Tuning a minibinder against an ATP cone domain

The target was an ATP cone domain-containing protein from Pseudomonas syringae group genomosp. 7, possibly just one domain of it. Its site combined a largely hydrophobic surface of helices with neighboring strands and loops rich in lysine and arginine.

Target sequence: FERVQLRELMVIKKTGRKVPFNRDKLVRSFEVALRKRPVERDRIERAVSGIVRRLESSGETEISCEQIGLQVLEAMKSLDDVGFVRYAS

Starting binder, 92 residues: GKEEERLKRFRRLARSIKIKPFLAMFDKMFDGDDDDEEAEKAVKKYEKVSDNIDKTFDKYSKKIKTPGDVEYYEEKLSEFLNNAAEALELSQ

The binder's first helix laid Ile19, Phe22, Leu23 and Phe26 against the target's helices, while its second offered acidic side chains to target Arg28, Arg35 and Lys36. All structures and outcomes here were computed rather than measured, with each variant judged by how a model rated its predicted interface.

The first round changed binder arginine 15 to histidine and leucine 23 to isoleucine, both in the first helix. Arg15 had no stable partner, while Leu23 rested on target Gly69 and Leu73. The variant scored below the starting design and was dropped. His15 hydrogen-bonded to target Asp80, but Ile23 only grazed Glu66 and Gly69 and lost Leu73. Isoleucine branches closer to the backbone than leucine and may have fitted less well, though that change was not tested alone.

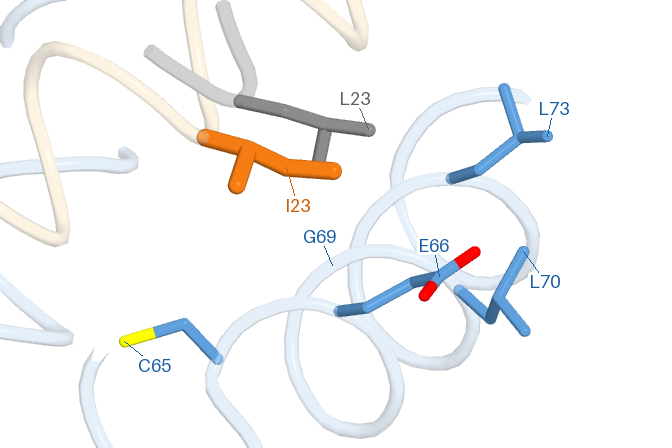
Leucine 23 to isoleucine near target Glu66, Gly69 and Leu73, with the old side chain gray, the new one orange and target residues blue. The close-ups each come from a single predicted structure, whose polar contacts are dashed; the discussion ignores those that don't recur across predictions.

Next, binder lysine 8, which made no lasting contact from the first helix, went to valine. The variant ranked level with the start. Valine found no partner either, so the position seemed to lie outside the interface.

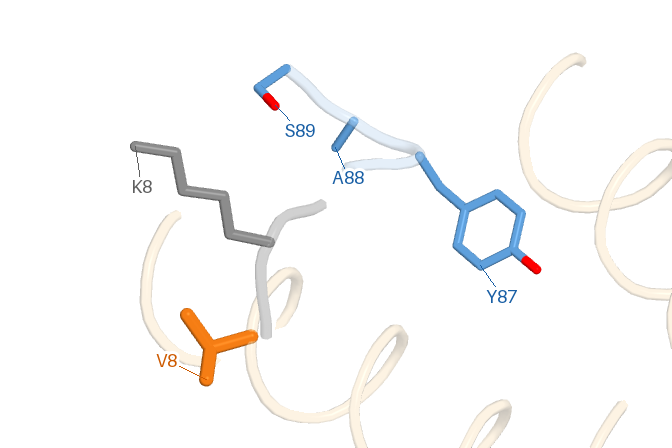
Lysine 8 to valine, with target Tyr87, Ala88 and Ser89.

Along the same helix, arginine 11, which lay against target Tyr87, was changed to leucine. The score held steady. Leu11 touched target Val82 instead, apparently trading one peripheral contact for another of similar worth.

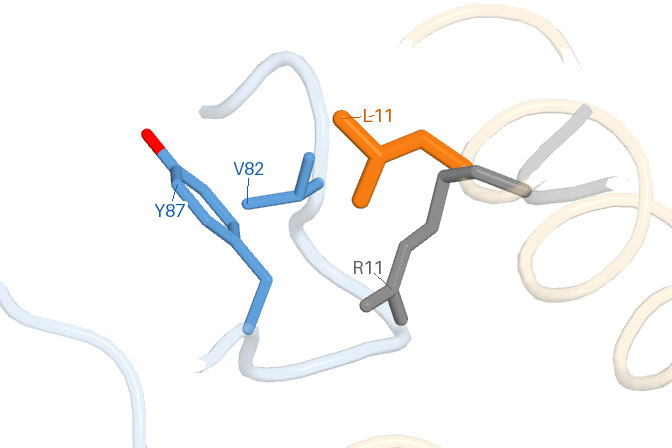
Arginine 11 to leucine, with target Val82 and Tyr87.

The following round combined lysine 8 to arginine with glycine 32 to proline. Lys8 was free of the target, and Gly32, in the loop after the first helix, brushed target Val19. The pair scored about the same as the start. Arg8 stayed free and the proline ring settled against Val19, but binder Met25 lost target Val32, perhaps offsetting that gain.

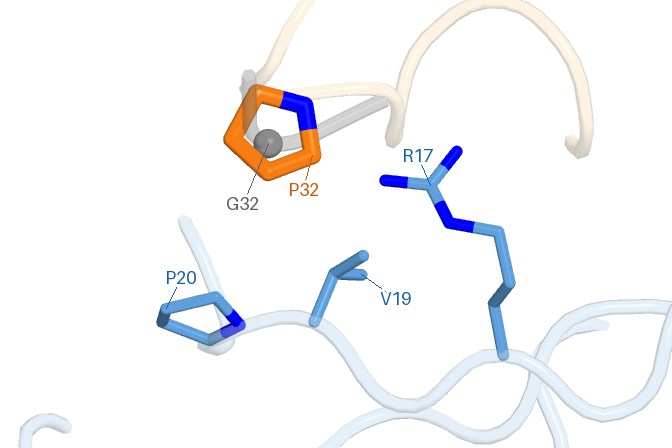
Glycine 32 to proline, with target Arg17, Val19 and Pro20.

Aspartate 31, at the end of the binder's first helix, formed a salt bridge with target Lys13. Changing it to phenylalanine left the ranking essentially unmoved. The ring lay against Lys13, whose long hydrocarbon stem can accept a nonpolar neighbor, and Met25 again lost target Val32. The salt bridge appeared replaceable.

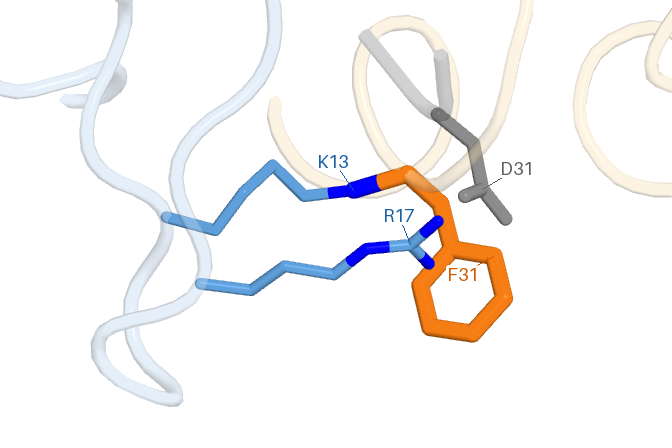
Aspartate 31 to phenylalanine, with target Lys13 and Arg17.

Another round took arginine 11, the neighbor of target Tyr87, to tyrosine. This scored on a par with the start. Tyr11 met target Phe84, suggesting that this edge accepted an aromatic ring as readily as an aliphatic or basic side chain.

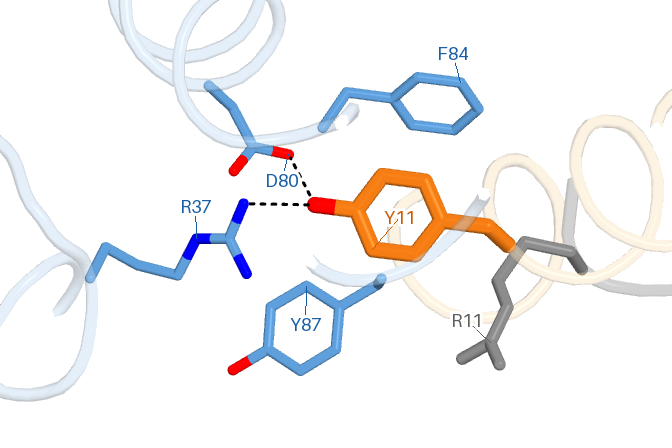
Arginine 11 to tyrosine, with target Arg37, Asp80, Phe84 and Tyr87.

Methionine 25 to lysine and valine 43 to alanine came together. From the binder's first and second helices respectively, the original residues converged on target Val32. The variant ranked far lower, and the model could not place it reliably. Adding a charge on one side of a hydrophobic contact while shrinking the other plausibly undid it, but the individual effects could not be separated.

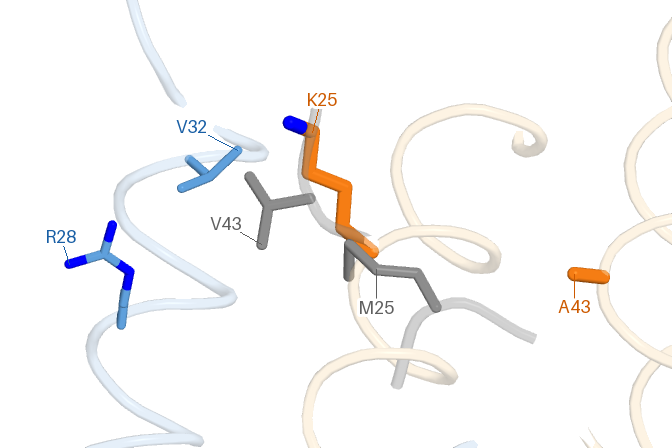
Methionine 25 to lysine and valine 43 to alanine, with target Arg28 and Val32.

Then came phenylalanine 22 to leucine and aspartate 33 to glutamine. Binder Phe22 sat among target Ser29, Ala33, Val72, Leu73 and Met76, while Asp33, in the loop, paired with target Arg17. The result scored far below the start, with no trustworthy arrangement of the complex. Leucine may have underfilled the space occupied by the ring, and the removal of aspartate's charge may have contributed.

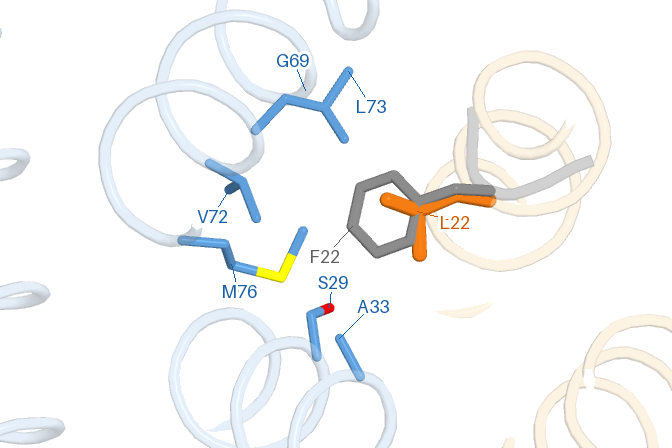
Phenylalanine 22 to leucine, with target Ser29, Ala33, Val72, Leu73 and Met76.

Aspartate 31 to glutamate was paired with glutamate 40 to lysine, in the second helix. The old residues made salt bridges to target Lys13 and Arg28, respectively. The ranking hardly moved. The longer Glu31 reached both Lys13 and Arg17 on the target, Lys40 had no partner, and Met25 lost target Val32. Either these effects balanced or such peripheral charge pairs mattered little.

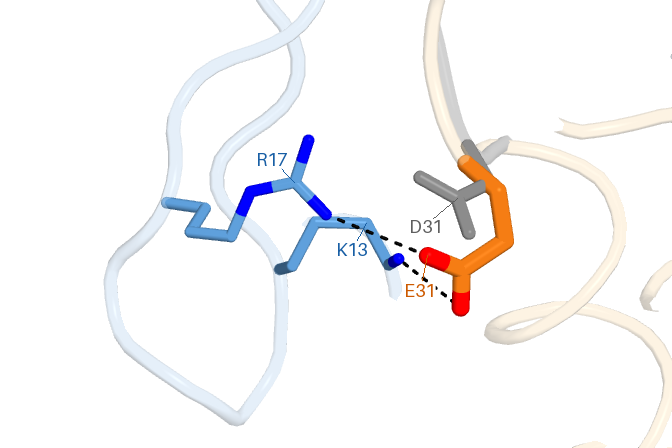
Aspartate 31 to glutamate, with target Lys13 and Arg17.

The next round changed phenylalanine 22 to glutamine and tyrosine 46 to aspartate. Phe22 was nestled between the target's helices, and Tyr46 leaned on target Val32 from the binder's second helix. This variant ranked far lower than the start, and its placement was too uncertain to read contacts from. Polar groups are costly to bury against nonpolar surfaces, a likely problem at either position. Both replacements of Phe22 had now accompanied large drops, although neither came alone.

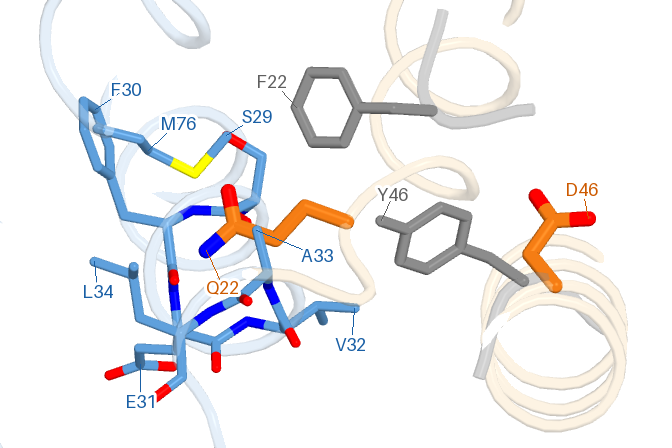
Phenylalanine 22 to glutamine and tyrosine 46 to aspartate, laid onto the earlier design's pose, with target Val32, Ala33 and Met76.

Glutamate 4 to phenylalanine was tried with arginine 15 to histidine, at first-helix positions that had no firm hold on the target. The variant scored level with the start, which remained the best design so far. Neither new residue made a lasting contact. Since His15 was tolerated here, Ile23 became the likelier cause of the first round's decline.

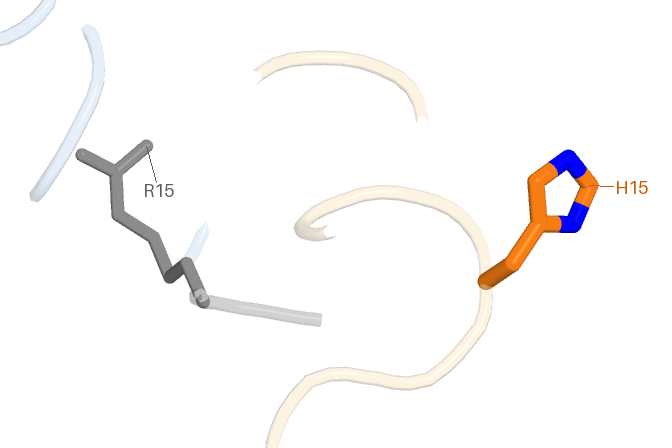
Arginine 15 to histidine, with the old binder laid onto the new pose and no target residue close enough to draw.

Alanine 14 to arginine and phenylalanine 30 to histidine followed, again in the first helix. Ala14 had no partner; Phe30 touched target Val11, Asn22, Lys25 and Cys65 and made a backbone hydrogen bond to Lys13. The variant scored above the start, and both changes were carried forward. Arg14 made no stable contact, while His30 lay against target Val19, Asn22 and Lys25 and hydrogen-bonded to the backbone of Asn22. The binder also shifted, bringing its Arg15 onto target Met76 and Lys77 and drawing Phe22 and Leu23 off target Leu73. A polar ring may have suited the exposed backbone there, but the gain belonged to the pair.

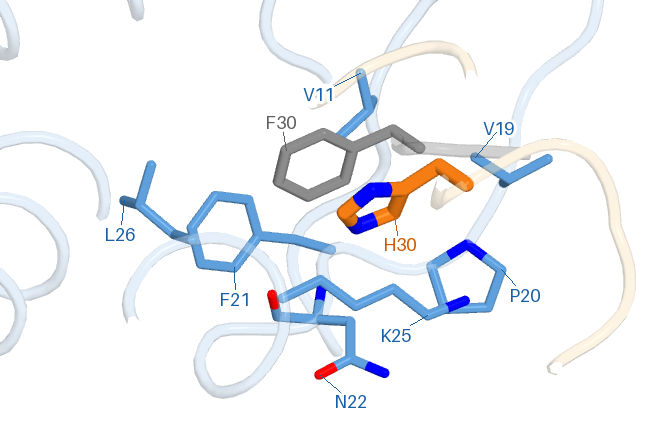
Phenylalanine 30 to histidine, with target Val11, Val19, Asn22 and Lys25.

On this new background, methionine 29 went to leucine and histidine 30 to methionine. Met29 had contacted target Lys25 and Arg28, next to His30's hydrogen bond with Asn22. The variant ranked alongside the best design so far and was not kept. Leu29 touched target Lys25, Arg28 and Ser29, and Met30 touched Phe21, Lys25 and Cys65. The binder shifted again, recovering target Leu73 through Phe22 and Leu23. Histidine's hydrogen bond was thus not indispensable, perhaps because nonpolar contacts could compensate.

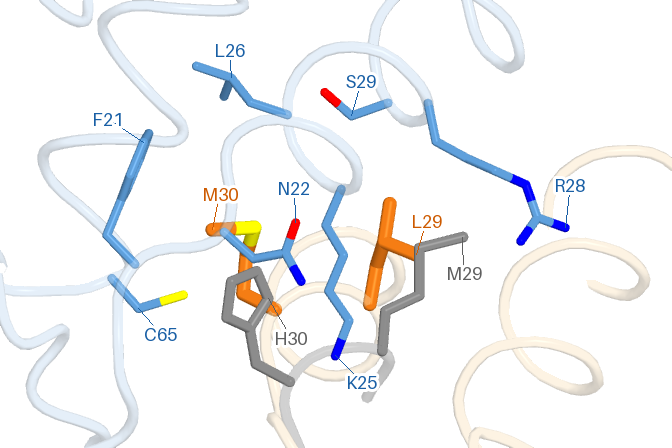
Methionine 29 to leucine and histidine 30 to methionine, with target Phe21, Asn22, Lys25, Arg28, Ser29 and Cys65.

Lysine 18 to leucine, in the first helix, was combined with asparagine 82 to lysine, in the third. Neither original residue engaged the target. The variant ranked higher and became the best design so far. The new residues did not engage it either; elsewhere, binder Arg11 moved near target Asp80 and the like-charged Arg37, and a few contacts lapsed. These contacts did not explain the gain, which may have arisen within the binder's own fold.

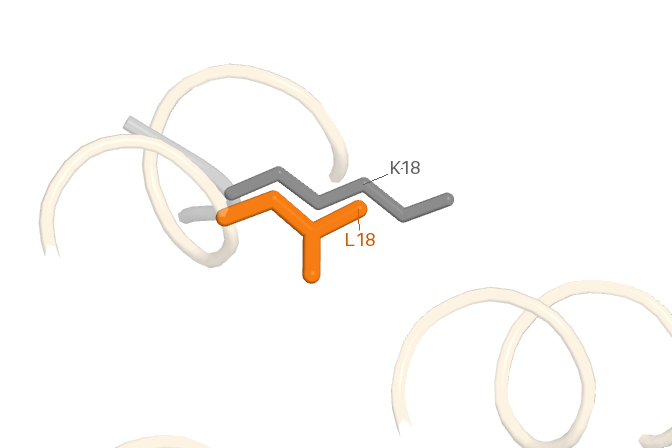
Lysine 18 to leucine, with no target residue close enough to draw.

Arginine 11, now against target Asp80 and close to Arg37, was changed to aspartate. The variant scored below the best design so far and was set aside. Asp11 sat near target Asp80, although binder Asp33 regained its salt bridge to Arg17. Repulsion between the neighboring acids was a likely cause, consistent with the earlier tolerance of uncharged leucine and tyrosine here.

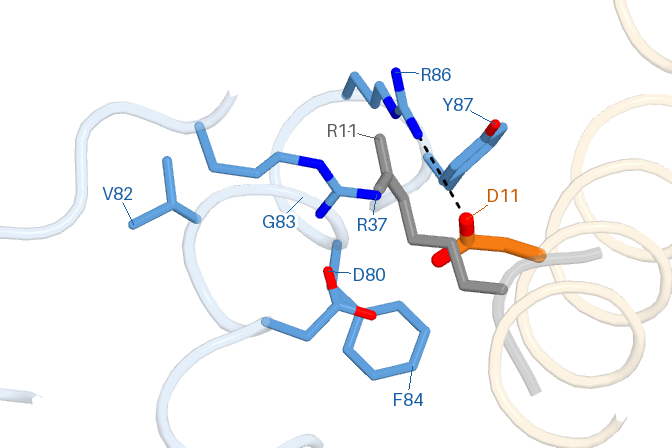
Arginine 11 to aspartate, with target Arg37, Asp80 and Phe84.

Valine 43, which touched target Val32 from the second helix, went to threonine. This ranked higher than the best design so far and was kept. Thr43 preserved the Val32 contact, binder Asp54 gained a salt bridge to target Arg37, and binder Arg11 no longer sat near that arginine. Threonine keeps valine's branched shape, which alanine lacks, and its hydroxyl may have allowed a small adjustment that improved these charge pairings.

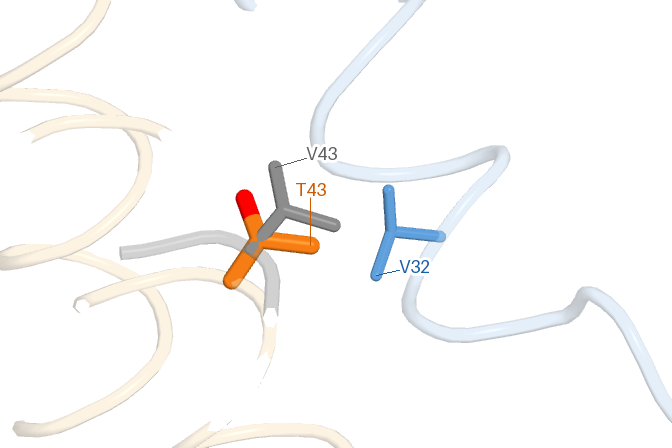
Valine 43 to threonine, with target Val32.

Serine 16, a first-helix residue without a regular partner, was changed to glutamate. The variant scored about even with the best design so far and was not adopted. Glu16 only skimmed target Leu73, which offered no complementary charge, and binder Asp31 lost its bridge to target Arg17.

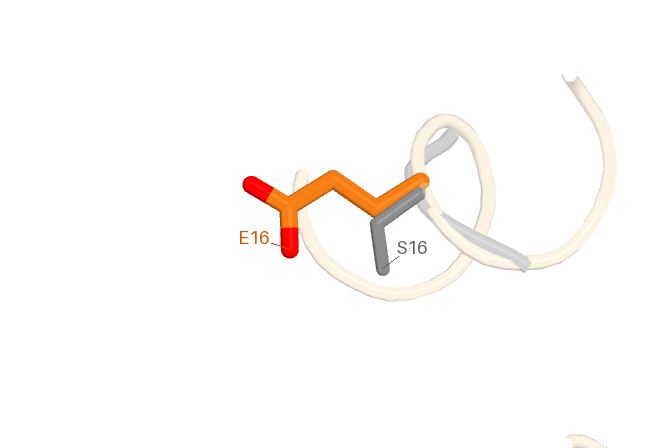
Serine 16 to glutamate, with no target residue close enough to draw.

The best design overall carried alanine 14 to arginine, lysine 18 to leucine, phenylalanine 30 to histidine, valine 43 to threonine and asparagine 82 to lysine. It ranked far higher than the start, and its interface was predicted with confidence.

Final binder: GKEEERLKRFRRLRRSILIKPFLAMFDKMHDGDDDDEEAEKATKKYEKVSDNIDKTFDKYSKKIKTPGDVEYYEEKLSEFLKNAAEALELSQ

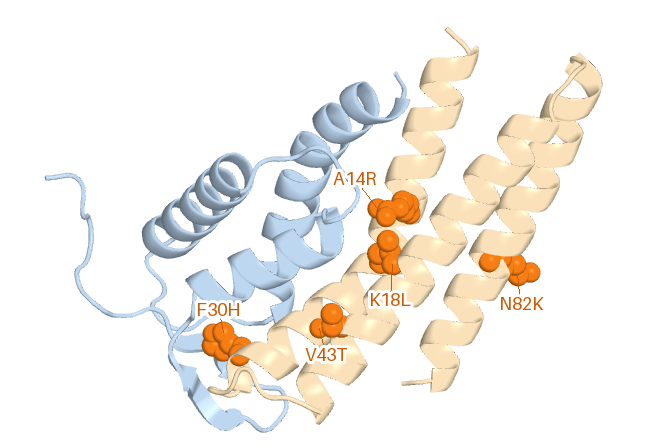
The final complex, with the target pale blue, the binder pale orange and side chains that differ from the start as orange spheres.

For this target, the predictions favored a hydrophobic center on the binder's first helix. Phe22 supplied a large ring among target Leu26, Phe30, Ala33, Val72 and Met76, supported by Ile19, Leu23 and Phe26. Target Val32 was best covered by binder Met25 and a branched residue at 43, preferably threonine, with Tyr46 close by. At binder position 30, histidine met the target's backbone, though methionine did as well when paired with Leu29.

Around that center, the modelled interface matched binder acids to the target's basic rim: Asp27 and Asp31 at Lys13, and Glu47, Asp51 and Asp54 along Arg35, Lys36 and Arg37. Position 31 was permissive, and the second-helix trio was never varied. Binder position 11, near target Asp80 and Asp81, suited a basic or uncharged side chain. The predictions argued against an acid there and, from paired changes only, against isoleucine at 23, a smaller or polar residue at 22, and charging or shrinking the side chains around target Val32.